A glutamate on one of the target's helices stands out at this site, with a carboxylate for polar partners and a short carbon stem to pack against. Beside it lie leucines and a strand of serines, threonines and valines. The target is 2-amino-4-hydroxy-6-hydroxymethyldihydropteridine diphosphokinase, a folate synthesis enzyme from Streptococcus.

Target sequence: MTKVYLSLGSNIGDKKAYLLAALERLEQLAQTSVTSVSSFYETAAWGKTDQDDFLNSCCELETDLTPQELLLACQNIEKELKRVRHEHWGPRTIDIDILLYGNETIATENLSVPHPYMTERAFVLVPLEEIAPQLQLNGQSISSYLAHLNVQEVRKLLV

Starting minibinder, 93 residues: MSLEEAVEEAERLLEEFVKAGRLKKESAYRLFKRELEEVRKAKNPEVRAELKAKLEEIIEEMKKYLEEGKDAPSMAFIVILQELRRKGKEIPR

The predicted pose of the binder on its target:
């Protein structure tokens, strides 16, 4: 099995319910197990009134799915959750991004791994550091990348 | 009941889900068990009281799912336990 990290985000509707539904569907995938889940984090939205805040999480999977099979599975989950809201048009209700797939480097037209923008995004790195504090990206710790980002915009969702 | 008794009850109900075929993946079982073990480690009395109260709510939901023959919503329960455990680490002693 290969260790994989995903980023999940939602910015419309019942955002926590969408993240939980996505995690449940990921756990139910064949040849795949969710092995760690971060806290949920709120991030200030940019310029949208009814989509003012994002809710983000990261999870760790172990899978025997190939990178392309996993991408398709994630895309199907995104489609399923959009359909459950009865919204066939418009922005996605949940985004699932593949951050890392083992130690592989993948550069195809539809998949880039390591995710090309992950080191610039506090809403990815904050939850990722929570579940993978020893993870190195380009030979550097997650905390070294976070030192150059505005982490104040990312706040843990409290229960 | 005590926090420890609540953890033991949740563990018992988890085994009932497995026996009923309503928790099918070993990974979800192991993750749930791991979170319960972390909850058992809480030392601060206020944190322990909050964890106990919330775990009792989860126990009641687990019982309802078992009575109705439903699959465990394991990720939802696991995330709630994680949130409470992580909140507990942020409270000063």
């Amino acid at each position: 099995m290969t260790k994989v990290y995903l980023s999940l985000g939602s910015n419309i509707g019942d955002k926590k319910a969408y993240l939980l539904a996505a995690l449940e569907r990921l756990e139910q995938l064949a040849q795949t197990s969710v092995t760690s889940v971060s806290s949920f984090y709120e991030t200030a939205a940019w310029g949208k009134t009814d989509q003012d805040d994002f809710l983000n999480s990261c999870c760790e999977l172990e899978t025997d799915l190939t990178p392309q099979e996993l991408l398709l599975a994630c895309q199907n989950i995104e489609k399923e959750l959009k359909r459950v809201r009865h919204e066939h048009w418009g922005p996605r209700t949940i985004d699932i991004d593949i951050l890392l797939y083992g130690n592989e480097t993948i550069a195809t037209e539809n998949l880039s791994v390591p995710h090309p923008y992950m080191t610039e995004r506090a809403f990815v790195l904050v939850p990722l550091e929570e579940i993978a504090p020893q993870l190195q990206l380009n030979g550097q710790s997650i905390s070294s990348y976070l030192a150059h980002l505005n982490v104040q915009e990312v706040r843990k969702l409290l229960v | 009941m005590s926090l420890e008794e609540a953890v033991e009850e949740a563990e018992r109900l988890l085994e009932e889900f497995v026996k009923a075929g309503r928790l099918k993946k070993e990974s979800a079982y192991r993750l749930f068990k791991r979170e319960l073990e972390e909850v058992r480690k809480a030392k601060n009395p206020e944190v322990r009281a909050e964890l106990k109260a919330k775990l009792e709510e989860i126990i009641e939901e687990m019982k309802k799912y078992l009575e109705e023959g439903k699959d465990a919503p394991s990720m939802a329960f696991i995330v709630i336990l994680q949130e409470l455990r992580r909140k507990g680490k942020e409270i000063p002693r």

Every structure and outcome here is a computed prediction rather than a laboratory measurement. Each mutant is made from, and compared with, the best design so far, called the parent. Changes are always in the binder.

## Mutant 1: Lys25

Lys25→Gln is likely a setback. In the parent, this loop lysine hydrogen-bonds to the target backbone at Glu27, Leu29 and Thr32. With glutamine, the model cannot place the binder reliably, which suggests that the reach or charge of lysine matters here.

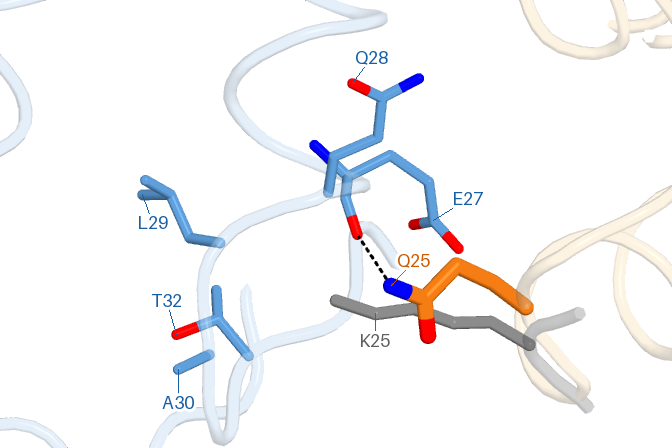
Lys25→Gln near target Glu27, Leu29 and Thr32, with the old side chain gray, the new one orange and the target's residues blue. Only one of the repeated predictions is pictured each time, with dashes for its possible hydrogen bonds; the description keeps to bonds found in a majority of the models.

## Mutant 2: Leu31

The binder bearing Leu31→Arg is predicted to perform like the parent. Leucine, in helix 2, rests against target Thr35. Arginine keeps that contact and adds a salt bridge to Glu27 and a hydrogen bond to the Val34 backbone. Extra polar contacts need not pay, perhaps because they replace bonds to water.

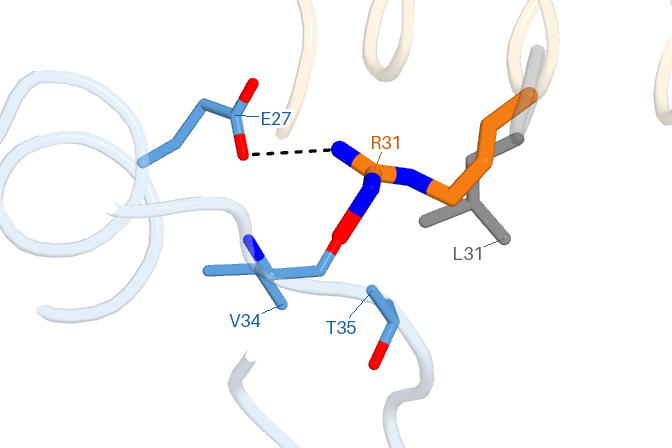
Leu31→Arg with target Glu27, Val34 and Thr35.

## Mutant 3: Ala76

For Ala76→Val, the prediction is no difference. Alanine, in helix 4, only grazes target Leu20 and Glu24. Valine settles against Leu20, but this small hydrophobic addition does not earn it a place.

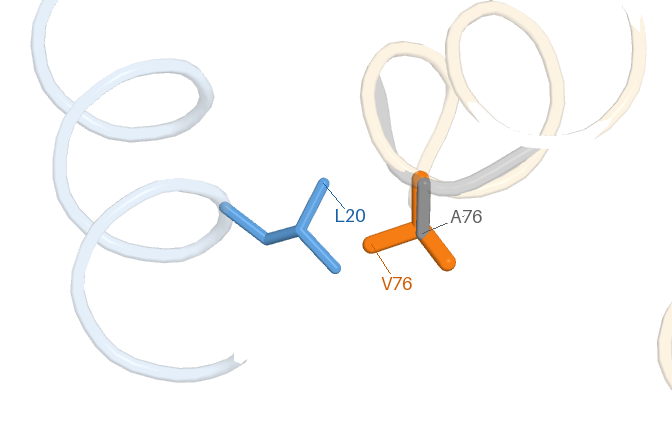
Ala76→Val beside target Leu20.

## Mutant 4: Arg86

Arg86→Pro is likely a wash. This helix 4 arginine forms a salt bridge with target Glu130 and hydrogen-bonds to Ser39 and the Val37 backbone. Proline makes no lasting contact. Binder Leu31 meanwhile picks up target Val34 and Ser36, which may offset the loss.

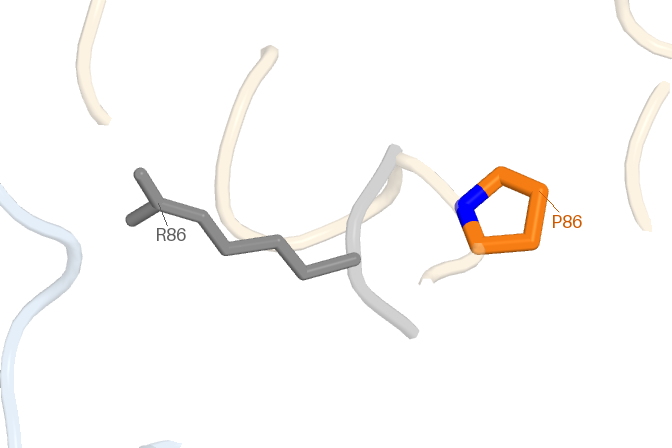
Arg86→Pro, with the old binder laid onto the new pose and no target residue close enough to draw.

## Mutant 5: Ser74 and Gln82

The binder bearing Ser74→Tyr + Gln82→Met is expected to match the parent. Both helix 4 residues start out only brushing the target, at Glu24 and Val37 respectively. Tyrosine finds no steady partner, while methionine lies against Val37 and Ser38. Their separate effects are unknown, and neither is kept.

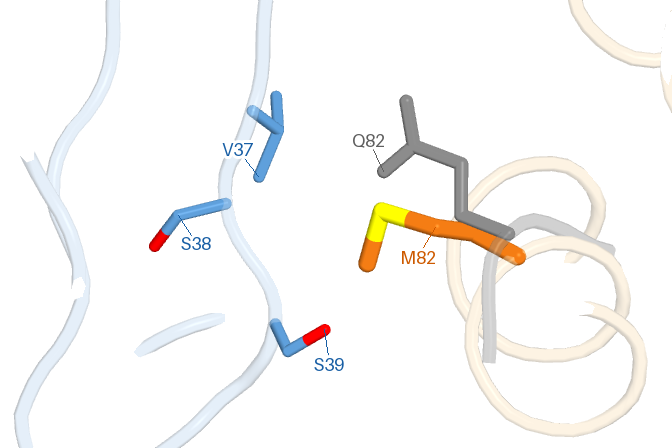
Gln82→Met with target Val37, Ser38 and Ser39.

## Mutant 6: Pro73

Pro73→Tyr is predicted to be worse. The proline sits in the loop just before helix 4, in slight contact with target Glu24. Tyrosine leaves the binding pose uncertain. So little contact cannot explain this, though proline's rigidity may help position the helix.

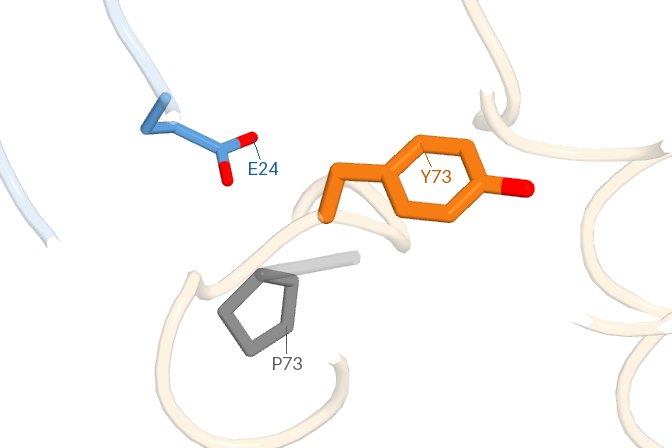
Pro73→Tyr near target Glu24, with the mutant laid onto the parent's pose.

## Mutant 7: Met75

Met75→Lys is likely a setback. Methionine reaches from helix 4 to nestle among target Leu23, Glu24, Glu27 and Val34, while its backbone hydrogen-bonds to Glu24. Lysine yields no reliable pose. Despite the neighboring glutamates, its charge probably ends up against the hydrophobic leucine and valine.

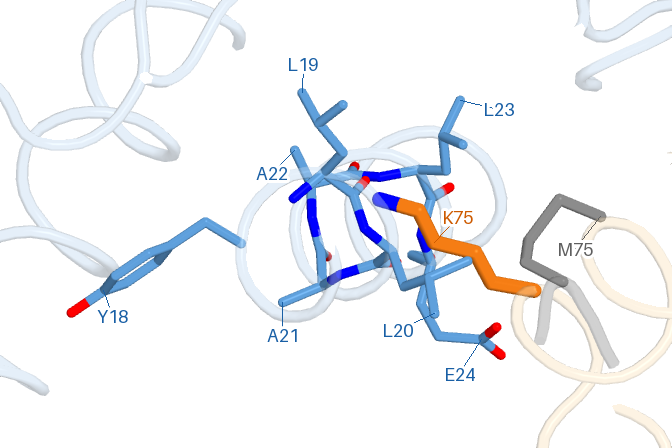
Met75→Lys near target Leu20, Leu23 and Glu24, with the mutant laid onto the parent's pose.

## Mutant 8: Glu83

The binder bearing Glu83→Gln is predicted to outperform the parent by a wide margin. Glutamate, in helix 4, pairs with target Lys16 and touches Val159. Glutamine gives up the salt bridge but hydrogen-bonds to Ser39 and the backbone of Leu157 and Val159. Binder Arg86 also gains a bond to target Ser36.

An amide can donate hydrogen bonds as well as accept them, which may suit the end of the target chain in this design. This mutant becomes the parent.

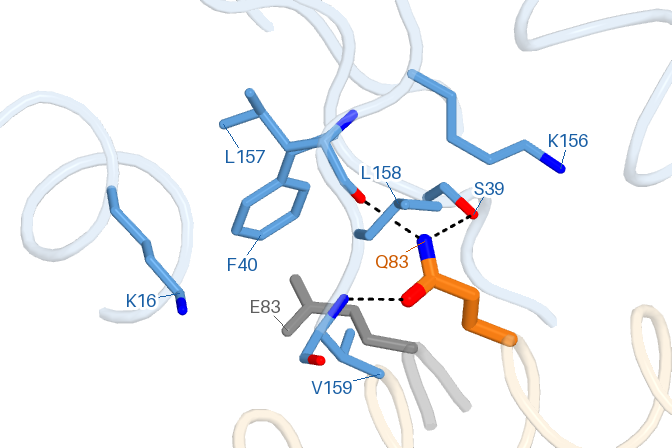
Glu83→Gln with target Lys16, Ser39, Leu157 and Val159.

## Mutant 9: Arg86

For Arg86→Glu, the prediction is far worse. Arginine's bonds to target Ser36 and Val37 disappear, and its salt bridge with Glu130 gives way to two neighboring negative charges. A new bridge to target Lys156 does not compensate, and binder Ser27 and Ala28 lose their hold on target Glu27. Since proline was tolerated earlier, repulsion is a likelier cause than the loss of arginine alone.

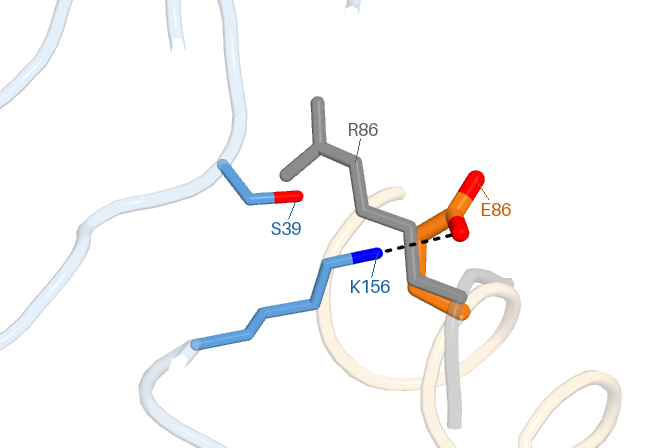
Arg86→Glu with target Ser39 and Lys156, the old binder laid onto the new pose.

## Mutant 10: Gln82

Gln82→Gly is likely a major setback. In this parent, the glutamine hydrogen-bonds to the backbone of target Val37. Glycine makes no steady contact, and binder Arg86 switches from target Ser36 to Ser39. Methionine was accepted here in an earlier pair, so the trouble may be the missing side chain or glycine's tendency to loosen a helix.

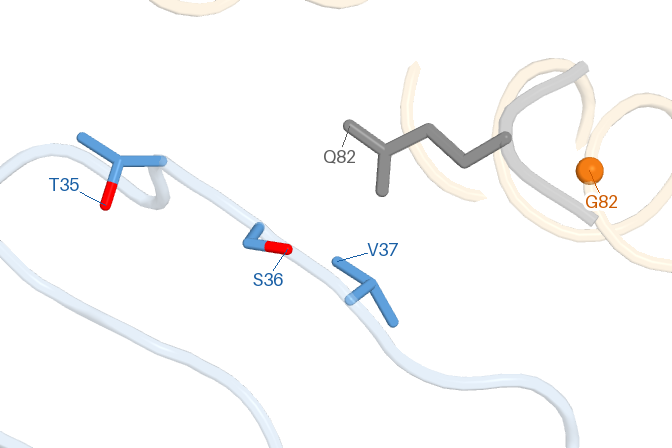
Gln82→Gly beside target Thr35, Ser36 and Val37.

## Mutant 11: Ser27 and Glu37

The binder bearing Ser27→His + Glu37→Arg is predicted to outperform the parent. Both lie in helix 2. Serine hydrogen-bonds to target Glu27 and Ser33, whereas histidine keeps the Glu27 bond and lays its ring against Ser33 and Val34. Position 37 has no steady target contact before or after. The ring offers a plausible explanation, but neither change is tested alone. Both are carried forward.

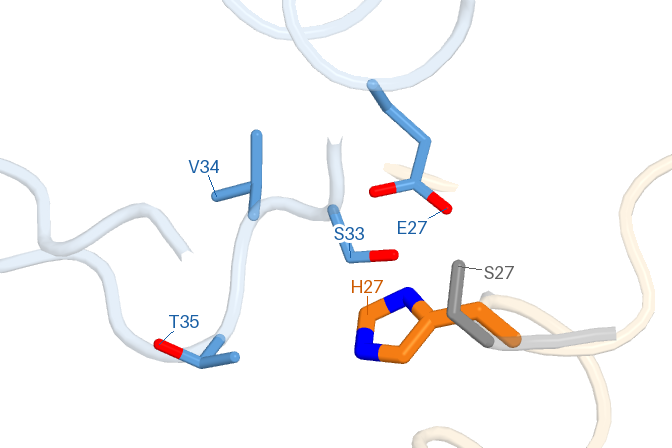
Ser27→His with target Glu27, Ser33, Val34 and Thr35.

## Mutant 12: Ser74

Ser74→Ala is predicted to be worse. Both side chains merely skim target Glu24. Elsewhere, binder Leu31 leaves target Thr35 and binder Arg86 loses Ser36. The binder may be seated differently, but the local contacts do not say why.

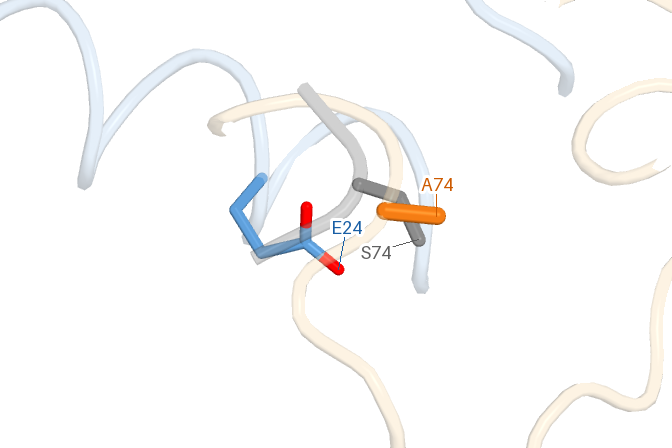
Ser74→Ala near target Glu24.

## Mutant 13: Leu31

Leu31→Asn is likely a major setback. Asparagine trades leucine's packing against target Thr35 for a hydrogen bond to the Val34 backbone, and binder His27 loses its contacts with target Glu27 and Val34. Arginine, which was tolerated, preserved the Thr35 contact, so this position seems to need enough hydrocarbon to cover the threonine.

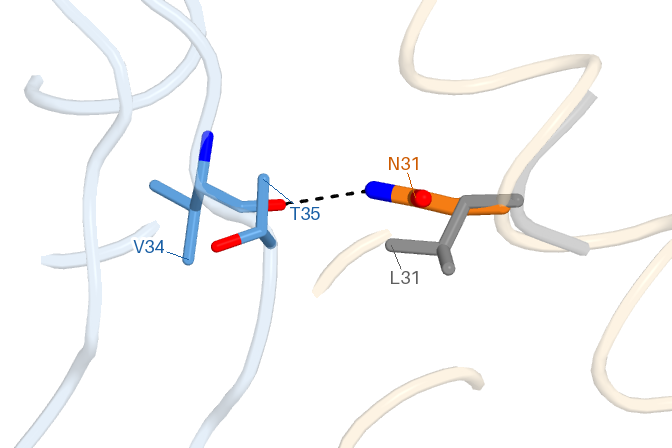
Leu31→Asn with target Val34 and Thr35.

## Mutant 14: Leu51

The binder bearing Leu51→Ile is expected to outperform the parent. Neither residue at this helix 3 position makes steady contact with the target, so the interface does not explain the gain. Packing within the binder might. The change is kept.

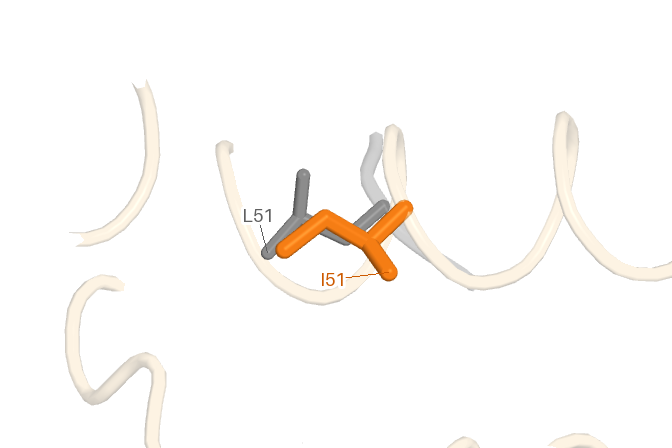
Leu51→Ile, with no target residue close enough to draw.

## Mutant 15: Met75

For Met75→Glu, the prediction is far worse. Methionine's fit against target Leu23 and Val34 gives way to an uncertain pose. A carboxylate here would face those hydrophobic groups and the like charges of target Glu24 and Glu27. Both signs of charge have now fared badly.

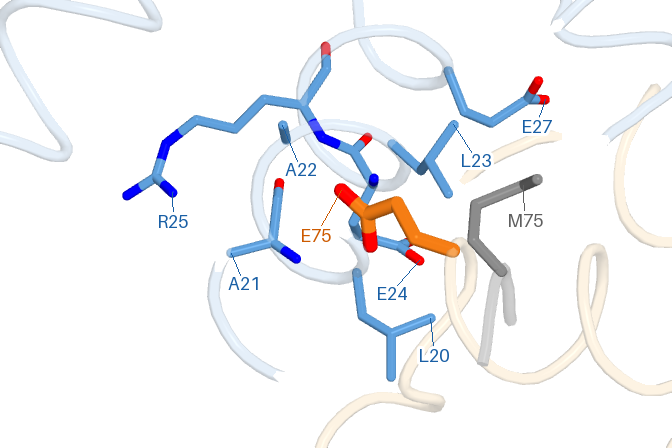
Met75→Glu near target Leu23, Glu24 and Glu27, with the mutant laid onto the parent's pose.

## Mutant 16: Gln83

Gln83→Glu is likely a wash. By this stage glutamine leans on target Ser39 and Val159 without its earlier hydrogen bonds, and the restored glutamate only brushes Ser39 and Lys156. Reversing a once large gain thus costs little, suggesting that the amide's value depends on the rest of the binder. The parent keeps glutamine.

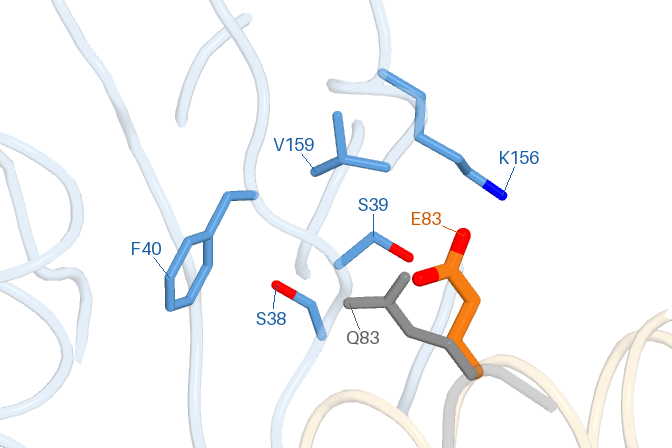
Gln83→Glu with target Ser39, Lys156 and Val159.

## Mutant 17: Met75

The binder bearing Met75→Ile is predicted to fall far short of the parent. Isoleucine still touches target Leu23, Glu24 and Glu27 but misses Val34, and binder Ala28 comes away from target Glu27. A shorter, branched side chain apparently cannot span the patch.

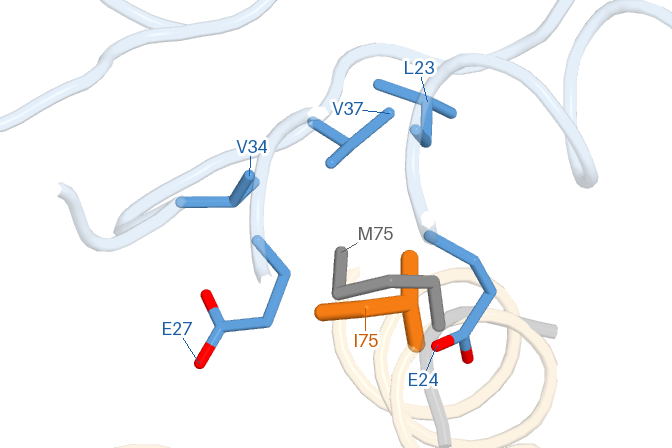
Met75→Ile with target Leu23, Glu24, Glu27 and Val34.

## Mutant 18: Met75

Met75→Leu is predicted to be far worse. Leucine reaches target Val34 but loses Leu23. Binder Ala28 again parts from target Glu27, and binder Lys25 loses its salt bridge to that residue. Hydrophobicity alone seems insufficient, as only the slender, flexible methionine touches both sides.

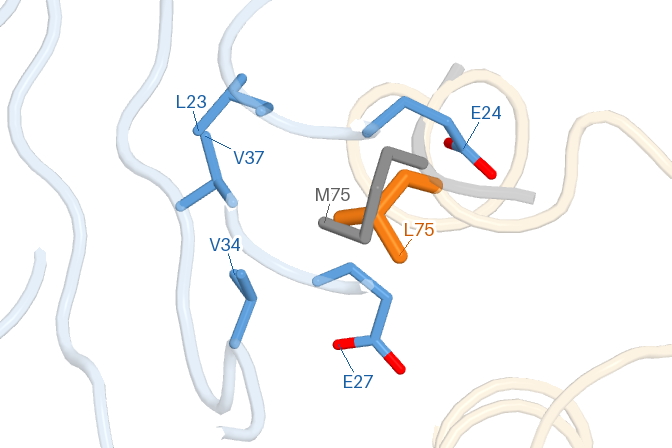
Met75→Leu with target Leu23, Glu24, Glu27 and Val34.

## The resulting design

The best design is mutant 14, which carries Ser27→His + Glu37→Arg + Leu51→Ile + Glu83→Gln. It is predicted to be far better than the start, and its interface is modelled with confidence.

Final sequence: MSLEEAVEEAERLLEEFVKAGRLKKEHAYRLFKRELREVRKAKNPEVRAEIKAKLEEIIEEMKKYLEEGKDAPSMAFIVILQQLRRKGKEIPR

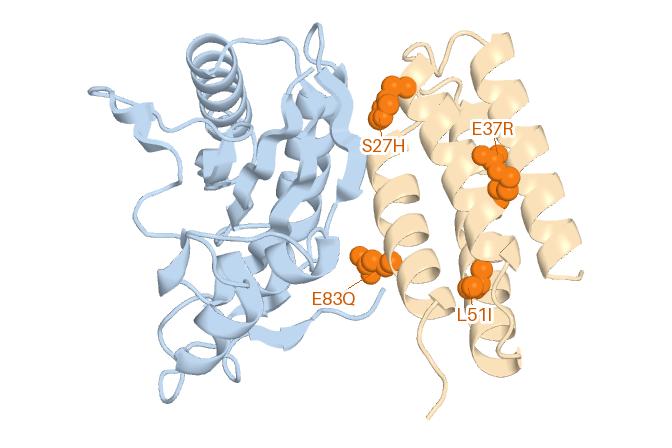
The whole final complex, with the target pale blue, the binder pale orange and side chains that differ from the start as orange spheres.

## What this target wants

The predictions favor methionine at binder position 75, spanning target Leu23 and Val34, over either charged or branched replacements. Around target Glu27 they favor Lys25, which also bonds to the nearby backbone, and His27, although histidine's benefit appears only together with Arg37. Position 31 does best with a side chain able to cover target Thr35, such as leucine or arginine, rather than a short polar one.

Farther along helix 4, the predictions favor a substantial side chain at 82 against the target's strand, with glycine to be avoided. Glutamine suits 83, beside target Ser39 and Val159, though its advantage depends on context. Arginine suits 86 without being essential, and a negative charge there, next to target Glu130, is strongly disfavored. Pro73, Ser74 and Ile51 are also worth keeping, even though direct contacts explain little of their predicted effect.